Designing a minibinder against the response regulatory domain of EvgA

The starting design is a helical minibinder of 79 residues. It rests its first two helices on the response regulatory domain of EvgA, a DNA-binding transcriptional activator from Escherichia coli O6:H1.

Target sequence: NAIIIDDHPLAIAAIRNLLIKNDIEILAELTEGGSAVQRVETLKPDIVIIDVDIPGVNGIQVLETLRKRQYSGIIIIVSAKNDHFYGKHCADAGANGFVSKKEGMNNIIAAIEAAK

Starting design: PSRAERQRRFLVELRPMLRRMLRRAEEEGPKSSMEIIYSLRTLREQMEESDAPEAPEIIRLFDRLLALYEAAQAAEAAQ

In silico complex, binder last:
């Protein structure tokens, strides 16, 4: 099961449909970072999909805090700012994958499979 | 709920969302960004793979939205 954290309705819709097609249950869709860590700890998803540019605590800070608090699930970072520099930083911070929205969010499934 | 039921609910929610976006873009002009354009493209691609009877209409909505948003983005870049 999964949590989506993204504040863009169309991005949420694309990720939702992708997860539905792959039989991944969605526990929550969050639109800001401030409650994200608490919601992940309460709901205990297998997968968290986090947009970098969310209001409040940004997605990289959410990633870092989750790993510091020893969340062991799969974390996939997504970004519209097709900046490959973020890929290495996210991996160093403990993300299992980084997906560019420019290249297509359908790549999220491949990233999840690679992380298993 | 079954995959088919969840997919049907997804379409029921998607079409009116796109129609609202299109109406606002036509009345007020699109506030474009590459993130919106990338998301529209991904969703359109997902609909091309769909057998749902609604898919052709939804694809036409995406095409109209993309035309407006891509034109607005191009105008912004030329400034």
């Amino acid at each position: 099961n999964a949590i989506i954290i993204d504040d863009h309705p169309l991005a949420i819709a694309a990720i939702r449909n992708l997860l539905i097609k792959n039989d991944i249950e969605i526990l929550a869709e969050l639109t800001e970072g401030g409650s994200a860590v608490q919601r992940v700890e309460t709901l205990k998803p297998d997968i968290v999909i986090i947009d970098v540019d969310i209001p409040g605590v940004n997605g990289i800070q959410v990633l870092e805090t989750l790993r510091k608090r020893q969340y062991s699930g799969i974390i996939i970072i997504v970004s519209a700012k097709n900046d490959h520099f973020y890929g290495k930083h996210c991996a160093d911070a403990g993300a299992n994958g980084f997906v560019s929205k420019k290249e297509g969010m359908n790549n999220i499934i491949a990233a999840i499979e690679a992380a298993k | 709920p079954s995959r088919a039921e969840r997919q049907r609910r997804f379409l029921v929610e998607l079409r009116p969302m796109l129609r609202r976006m299109l109406r606002r873009a036509e009345e007020e002009g699109p506030k474009s960004s590459m993130e919106i354009i990338y998301s529209l493209r991904t969703l359109r691609e997902q609909m091309e793979e769909s057998d749902a009877p609604e898919a052709p209409e939804i694809i036409r909505l995406f095409d109209r939205l993309l035309a407006l948003y891509e034109a607005a983005q191009a105008a912004e870049a030329a400034q």

Every structure here, and every gain, loss or lack of change in binding, is computed rather than measured.

On binder helix 1, Arg3, Arg6 and Gln7 surround target Ile20, and both arginines form salt bridges with target Asp23. Binder Phe10 lies against target Ala13 and Asn17, while binder Met21 joins Ser39, Leu40 and Leu43 of helix 2 around target Leu10.

At one end of helix 2, binder Glu35 pairs with target Lys101, and binder Tyr38 covers target Ala80, Lys101 and Lys102. Further along, binder Thr42 hydrogen-bonds to the backbone of target Met105, binder Gln46 meets target Asn17, and binder Glu49 pairs with target Lys21. Each design below makes substitutions in the reference, meaning the best binder so far.

1. If Y38Q/L40I is engineered into this binder, the target is predicted to find it a far looser partner. In the reference, Tyr38 covers target Ala80, Lys101 and Lys102, and binder Leu40 touches target Leu10. The variant cannot be placed reliably, so its contacts are unknown. Losing the aromatic ring or adding a β-branched side chain to the helix could each be responsible.

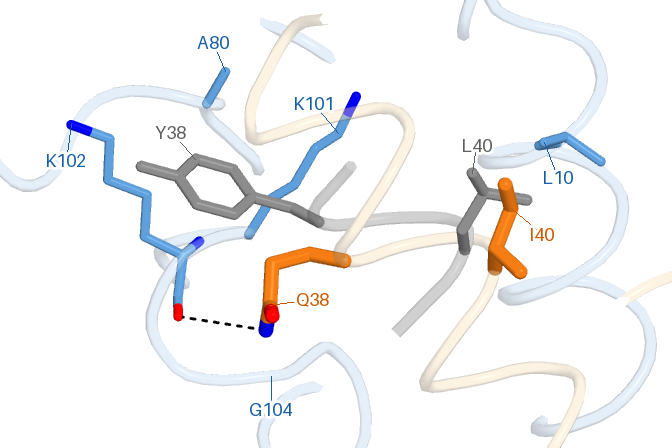
Y38Q/L40I near target Leu10, Ala80, Lys101 and Lys102, with old side chains gray, new ones orange and target residues blue. Dashes in these pictures mark polar contacts in a single prediction; a bond that most other predictions lack is treated as absent in the text.

2. With Q46R/E49K, predicted binding suffers greatly. Binder Gln46 normally hydrogen-bonds to target Asn17, Asn106 and the Ala14 backbone, and binder Glu49 attracts target Lys21. No dependable arrangement emerges for the variant, but the new positive charges may repel that lysine, and arginine may be too long for the glutamine's site.

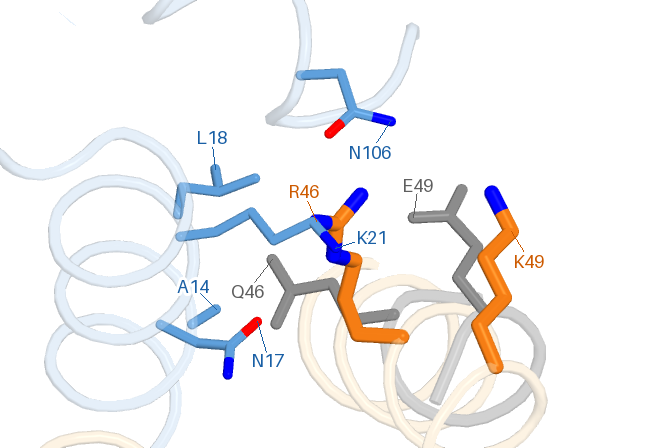
Q46R/E49K beside target Ala14, Asn17, Lys21 and Asn106.

3. The complex bearing I36T/E45Q is predicted to be tighter than the reference. Binder Ile36 only grazes target Leu10, whereas threonine hydrogen-bonds to target His8. Position 45 stays at the fringe of target Asn106. The new bond is the likelier cause, although the substitutions are not tested apart. Both are carried forward in the new reference.

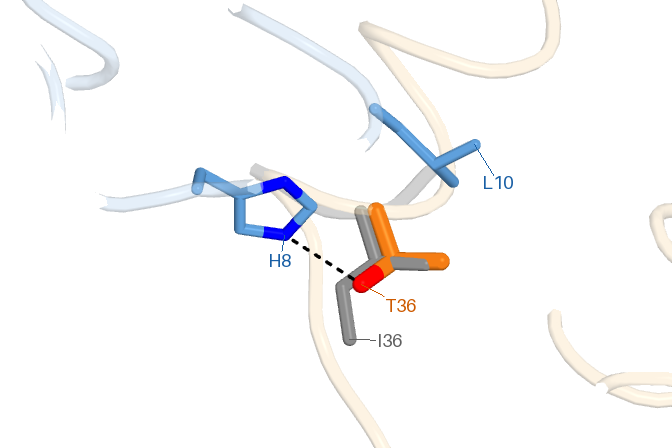
I36T beside target His8 and Leu10.

4. The affinity prediction for R6E/L18V is a steep decline from the reference. Binder Glu6 still touches target Ile20, but binder Gln7 no longer does, and Val18 loses the leucine's faint contact with target Leu10. Placing a negative charge near target Asp23 may be costly, and the smaller valine may disturb the binder's own packing.

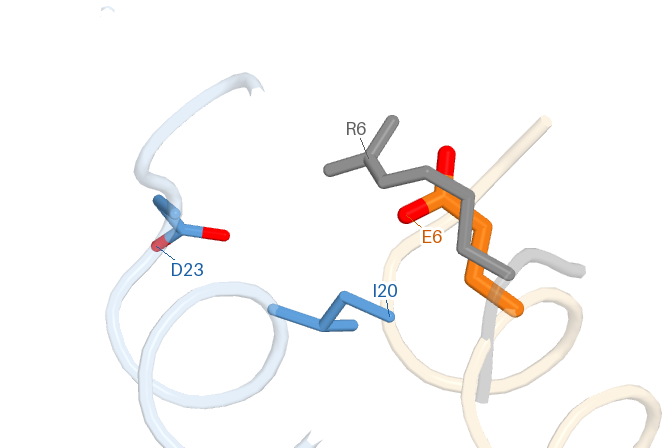
R6E beside target Ile20 and Asp23.

5. If the binder takes on Q7M/M17L/Y38W, its engagement with the target is expected to be severely impaired. Met7 adds contact with target Lys21, Leu17 settles on target Pro9, and Trp38 reaches target Ala80. Binder Thr42, however, loses its hydrogen bond to the target Met105 backbone. These mostly added contacts do not explain so large a loss.

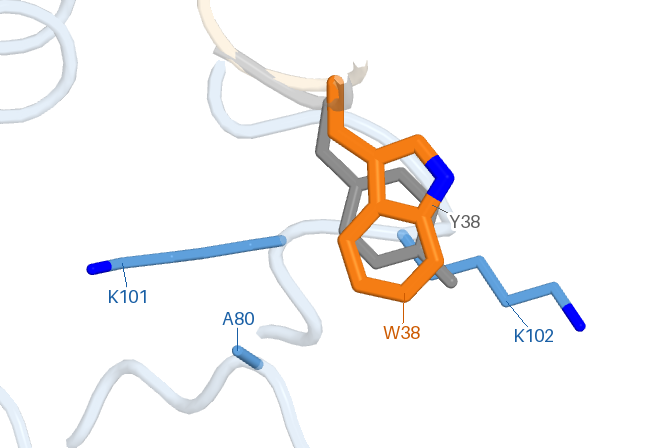
Y38W beside target Ala80, Lys101 and Lys102.

6. Building in R6K/F10H/L40F gives the target a much looser predicted partner. Lys6 and Phe40 keep their predecessors' contacts, but His10 leaves target Ala13 and Asn17 for Arg16 and Ile20. Binder Leu11 and Leu14 take over the vacated surface. This suggests that helix 1 shifts, perhaps because a polar ring suits the alanine patch less well than phenylalanine.

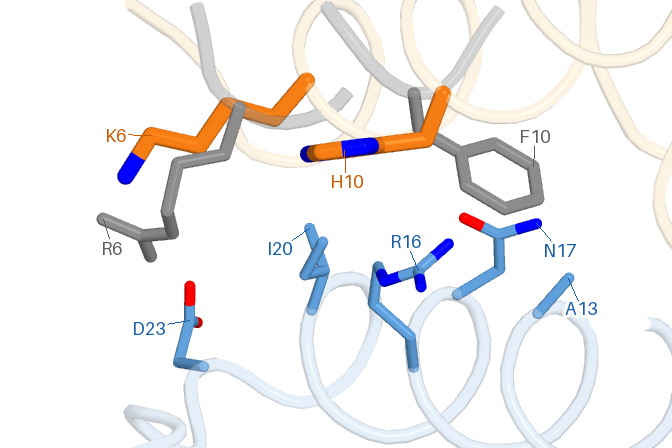
R6K/F10H among target Ala13, Arg16, Asn17, Ile20 and Asp23.

7. In the case of E35T/Q46L, computed binding falls sharply. Thr35 touches target His8 but lacks the salt bridge to target Lys101. Leu46 rests on target Asn17 and Leu18, yet its side chain cannot make the glutamine's hydrogen bonds. Helix 1 contacts also rearrange. Nonpolar contact seems a poor exchange for these polar anchors, though their separate worth is unknown.

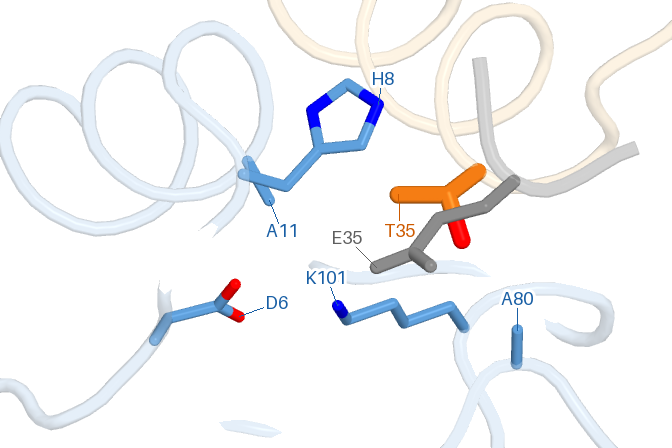
E35T near target Asp6, His8, Ala80 and Lys101.

8. The complex bearing P30V/Y38W is predicted to be about as tight as the reference. Binder position 30 lies in a loop with no lasting target contact. Trp38 adds target Ala80 to the lysines already covered, while binder Thr42 loses its bond to the target backbone, so gain and loss may cancel. This points toward the other substitutions as the trouble in design 5. The reference stands.

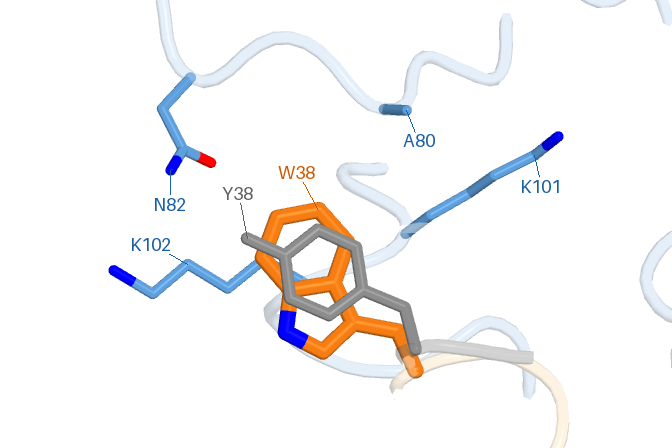
Y38W near target Ala80, Asn82, Lys101 and Lys102.

9. For S33L/E35D, modelled affinity drops far below the reference. Binder Ser33 is a loop residue that brushes target His8, and binder Glu35 reaches target Lys101 close to the acidic target Asp6 and Asp51. The variant's placement is too uncertain to read. Aspartate keeps the charge but may be too short for the salt bridge, or leucine may crowd the loop.

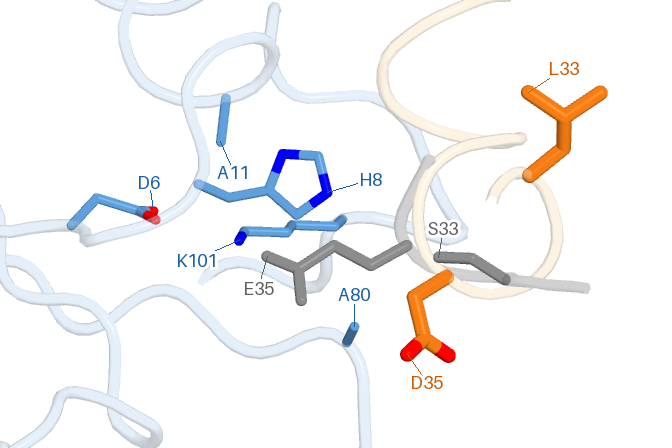
S33L/E35D near target Asp6, His8, Ala80 and Lys101.

10. If the binder adopts Q7R/F10H/T36A, its predicted engagement is greatly weakened. Arg7 lies against target Ile20 and the like-charged Lys21, and Ala36 cannot hydrogen-bond to target His8. Binder His10 again leaves target Ala13 and Asn17, while binder Thr42 and Gln46 lose hydrogen bonds. The repeated shift casts suspicion on histidine, but any of the substitutions could contribute.

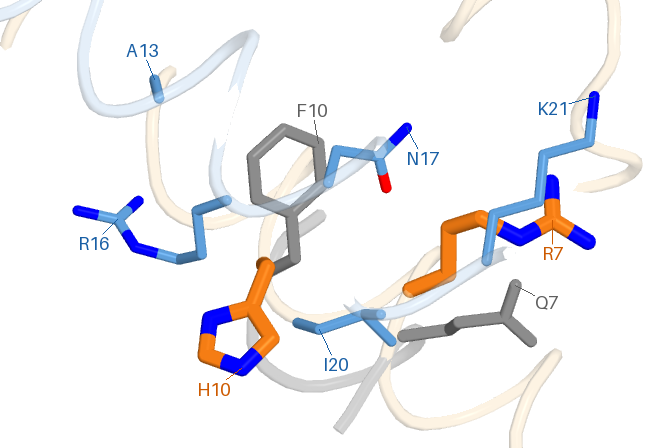
Q7R/F10H among target Ala13, Arg16, Asn17, Ile20 and Lys21.

11. With R6E/E35K/Q46F engineered in, the target is expected to find the binder a far looser partner. There is no trustworthy complex to inspect. By inference, Lys35 would repel target Lys101, Glu6 would approach target Asp23, and Phe46 would replace a hydrogen-bonding amide with a bulky ring.

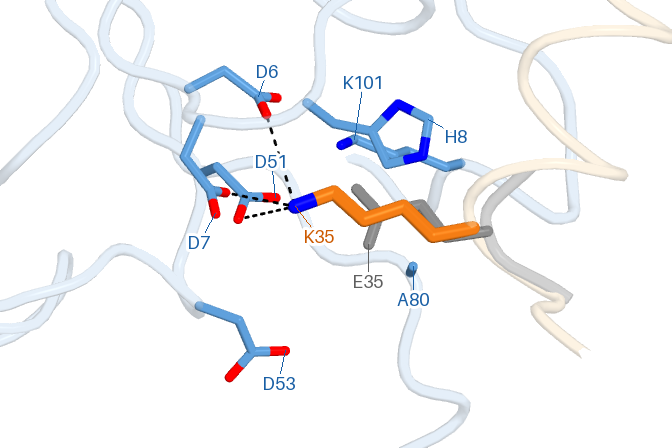
E35K near target Asp6, Asp7, His8, Asp51, Asp53 and Lys101.

12. As for F10Q/L43N, predicted binding suffers. Binder Phe10 and Leu43 together cover the nonpolar target Leu10, Ala13 and Ala14. Their replacements hydrogen-bond to the target backbone, Gln10 at Ala13 and Asn43 at Leu10, but cover less of the patch. The new bonds probably fail to repay the lost hydrophobic contact and the cost of stripping water from amides.

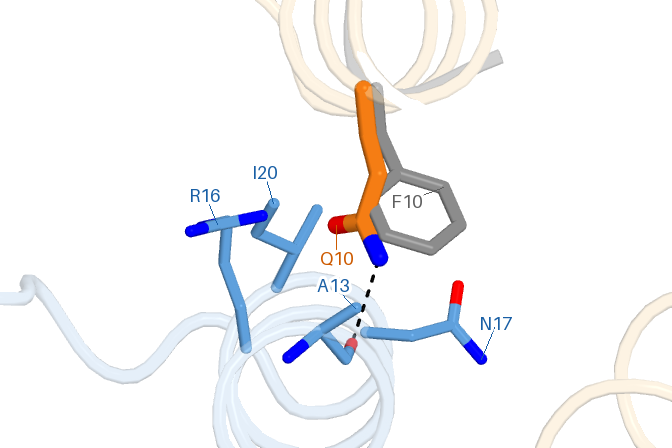
F10Q beside target Ala13, Arg16, Asn17 and Ile20.

13. The complex bearing V12N/Y38W/S39L is modelled as tighter than the reference. Where binder Ser39 touches only target Leu10, leucine also reaches target His8, Ala11, Lys101 and Met105. Trp38 adds target Ala80, and Asn12 stays off the interface. Elsewhere, binder Glu13 gains a salt bridge with target Arg16, and binder Thr42 loses its backbone bond. Since Y38W brings no gain in design 8, leucine filling a hollow is the most plausible cause, though unproven. All three substitutions enter the reference.

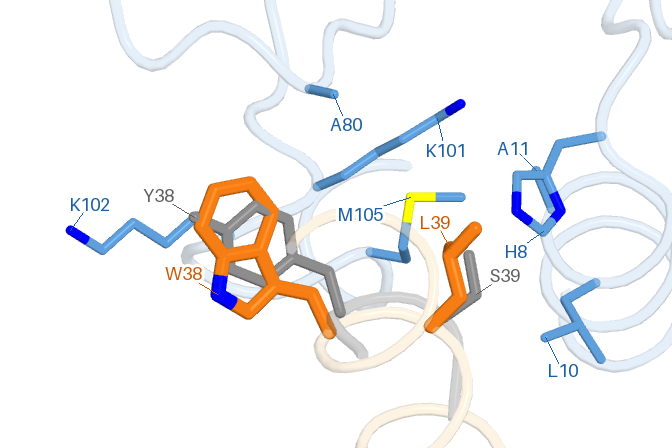
Y38W/S39L among target His8, Leu10, Ala11, Ala80, Lys101, Lys102 and Met105.

14. Predicted affinity for R3I/L39I shows no real departure from the reference. Ile39 touches the same target residues as leucine, suggesting that the hollow accepts either shape. Ile3 trades the salt bridge with target Asp23 for simple contact, so that charge pair appears dispensable. Neither substitution is kept.

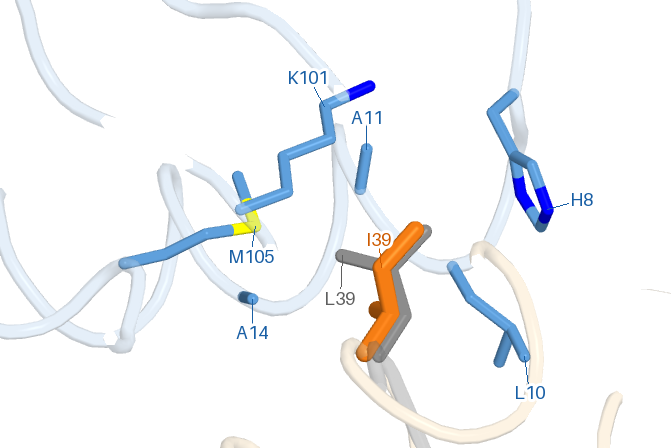
L39I among target His8, Leu10, Ala11, Lys101 and Met105.

15. If the binder takes on W38Q/M47L, its hold on the target is expected to be badly impaired. Binder Trp38 spans target Ala80, Lys101 and Lys102, whereas glutamine hardly reaches the last of these. Binder Leu39 also loses target Lys101, while position 47 gives up only a marginal contact with target Asn17. As in design 1, the lysines' hydrocarbon stems seem to need a broad ring across them.

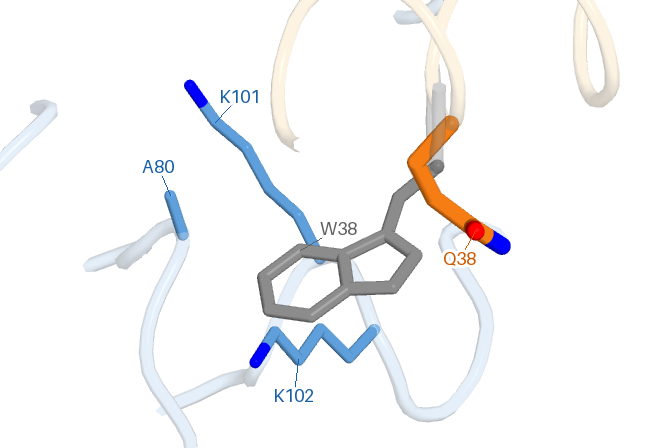
W38Q beside target Ala80, Lys101 and Lys102.

16. Engineering in T42F/Q45T is predicted to leave the target with an essentially unchanged partner. Phe42 extends beyond target Met105 to Ala14, Leu18 and Asn106, and binder Thr45 sits clear of the target. Meanwhile, binder Trp38 and Leu39 lose target Lys101, and binder Gln46 loses its bond to the target Ala14 backbone. The ring may gain contact at its neighbors' expense. The reference is retained.

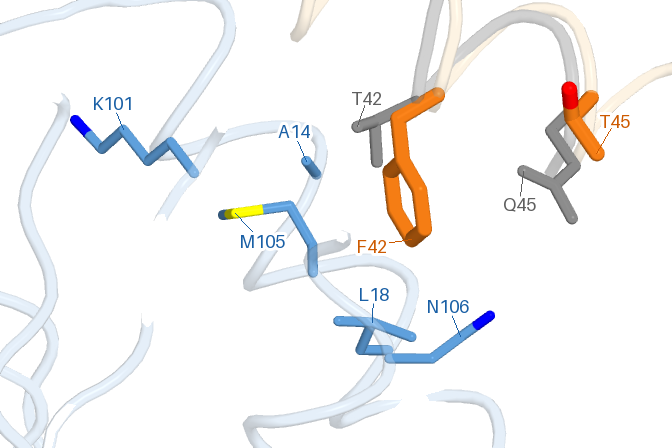
T42F/Q45T near target Ala14, Leu18, Lys101, Met105 and Asn106.

17. With S50V/F62L, predicted binding improves. Val50, in a binder loop, just skims target Asn17, and position 62 on helix 3 has no sustained target contact before or after. Binder Thr42 moves from target Met105 to Gln46's far side of the interface, touching target Gly104, and binder Gln46 gains contact with target Ala14. These small changes do not clearly explain the gain, which may reflect how the helices settle. Both substitutions join the reference.

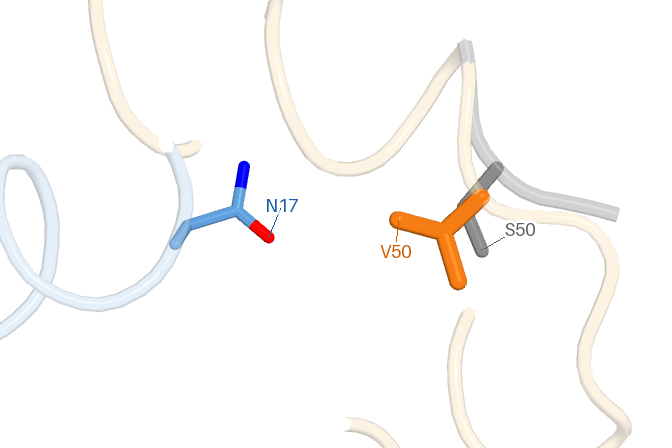
S50V beside target Asn17.

18. The complex bearing P16A/M17L/M21I is computed to be about as tight as the reference. Leu17 preserves contact with target Pro9, Ile21 preserves contact with target Leu10, and binder position 16 remains off the interface. Similar nonpolar side chains seem interchangeable here, leaving Q7M the leading, though unconfirmed, suspect in design 5. The reference is unchanged.

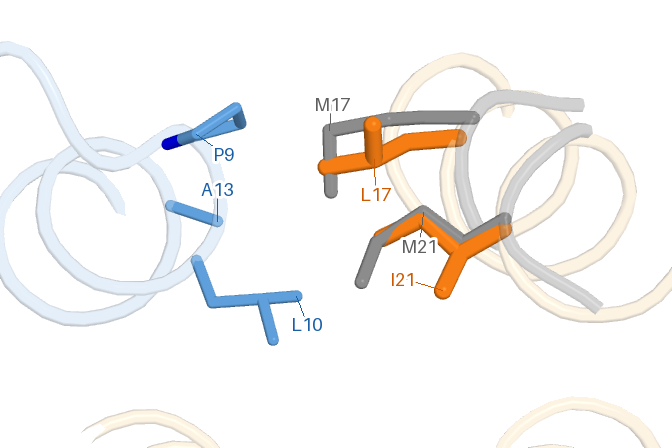
M17L/M21I beside target Pro9, Leu10 and Ala13.

The best design overall is design 17, which carries V12N/I36T/Y38W/S39L/E45Q/S50V/F62L. Its interface is modelled with confidence, and it is predicted to bind far better than the starting design.

Final design: PSRAERQRRFLNELRPMLRRMLRRAEEEGPKSSMETIWLLRTLRQQMEEVDAPEAPEIIRLLDRLLALYEAAQAAEAAQ

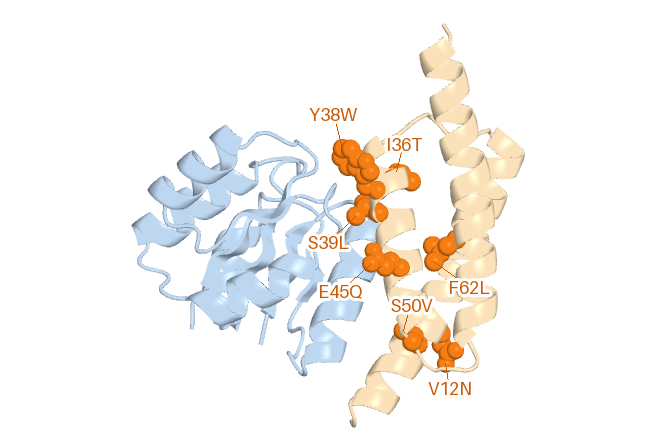
The final complex, with the target pale blue, the binder pale orange and side chains that differ from the start as orange spheres.

The predictions favor a nonpolar center over target Leu10, Ala13 and Ala14, supplied by binder Phe10 and Leu43, with leucine or isoleucine at 39 reaching toward target Met105. They also favor tyrosine or tryptophan at 38, lying across target Lys101 and Lys102. Around this center they prefer well-placed polar groups: binder Glu35 for target Lys101, binder Thr36 for target His8, and binder Gln46 for target Asn17 and the Ala14 backbone. Binder positions 3, 17, 21 and 42 appear more tolerant.

The predictions disfavor charge reversal at binder positions 6, 35 and 49, shorter side chains at 35, polar replacements at 10 and 43, glutamine at 38, and loss of the amide at 46. Because every design changes several residues together, each of these preferences remains an inference.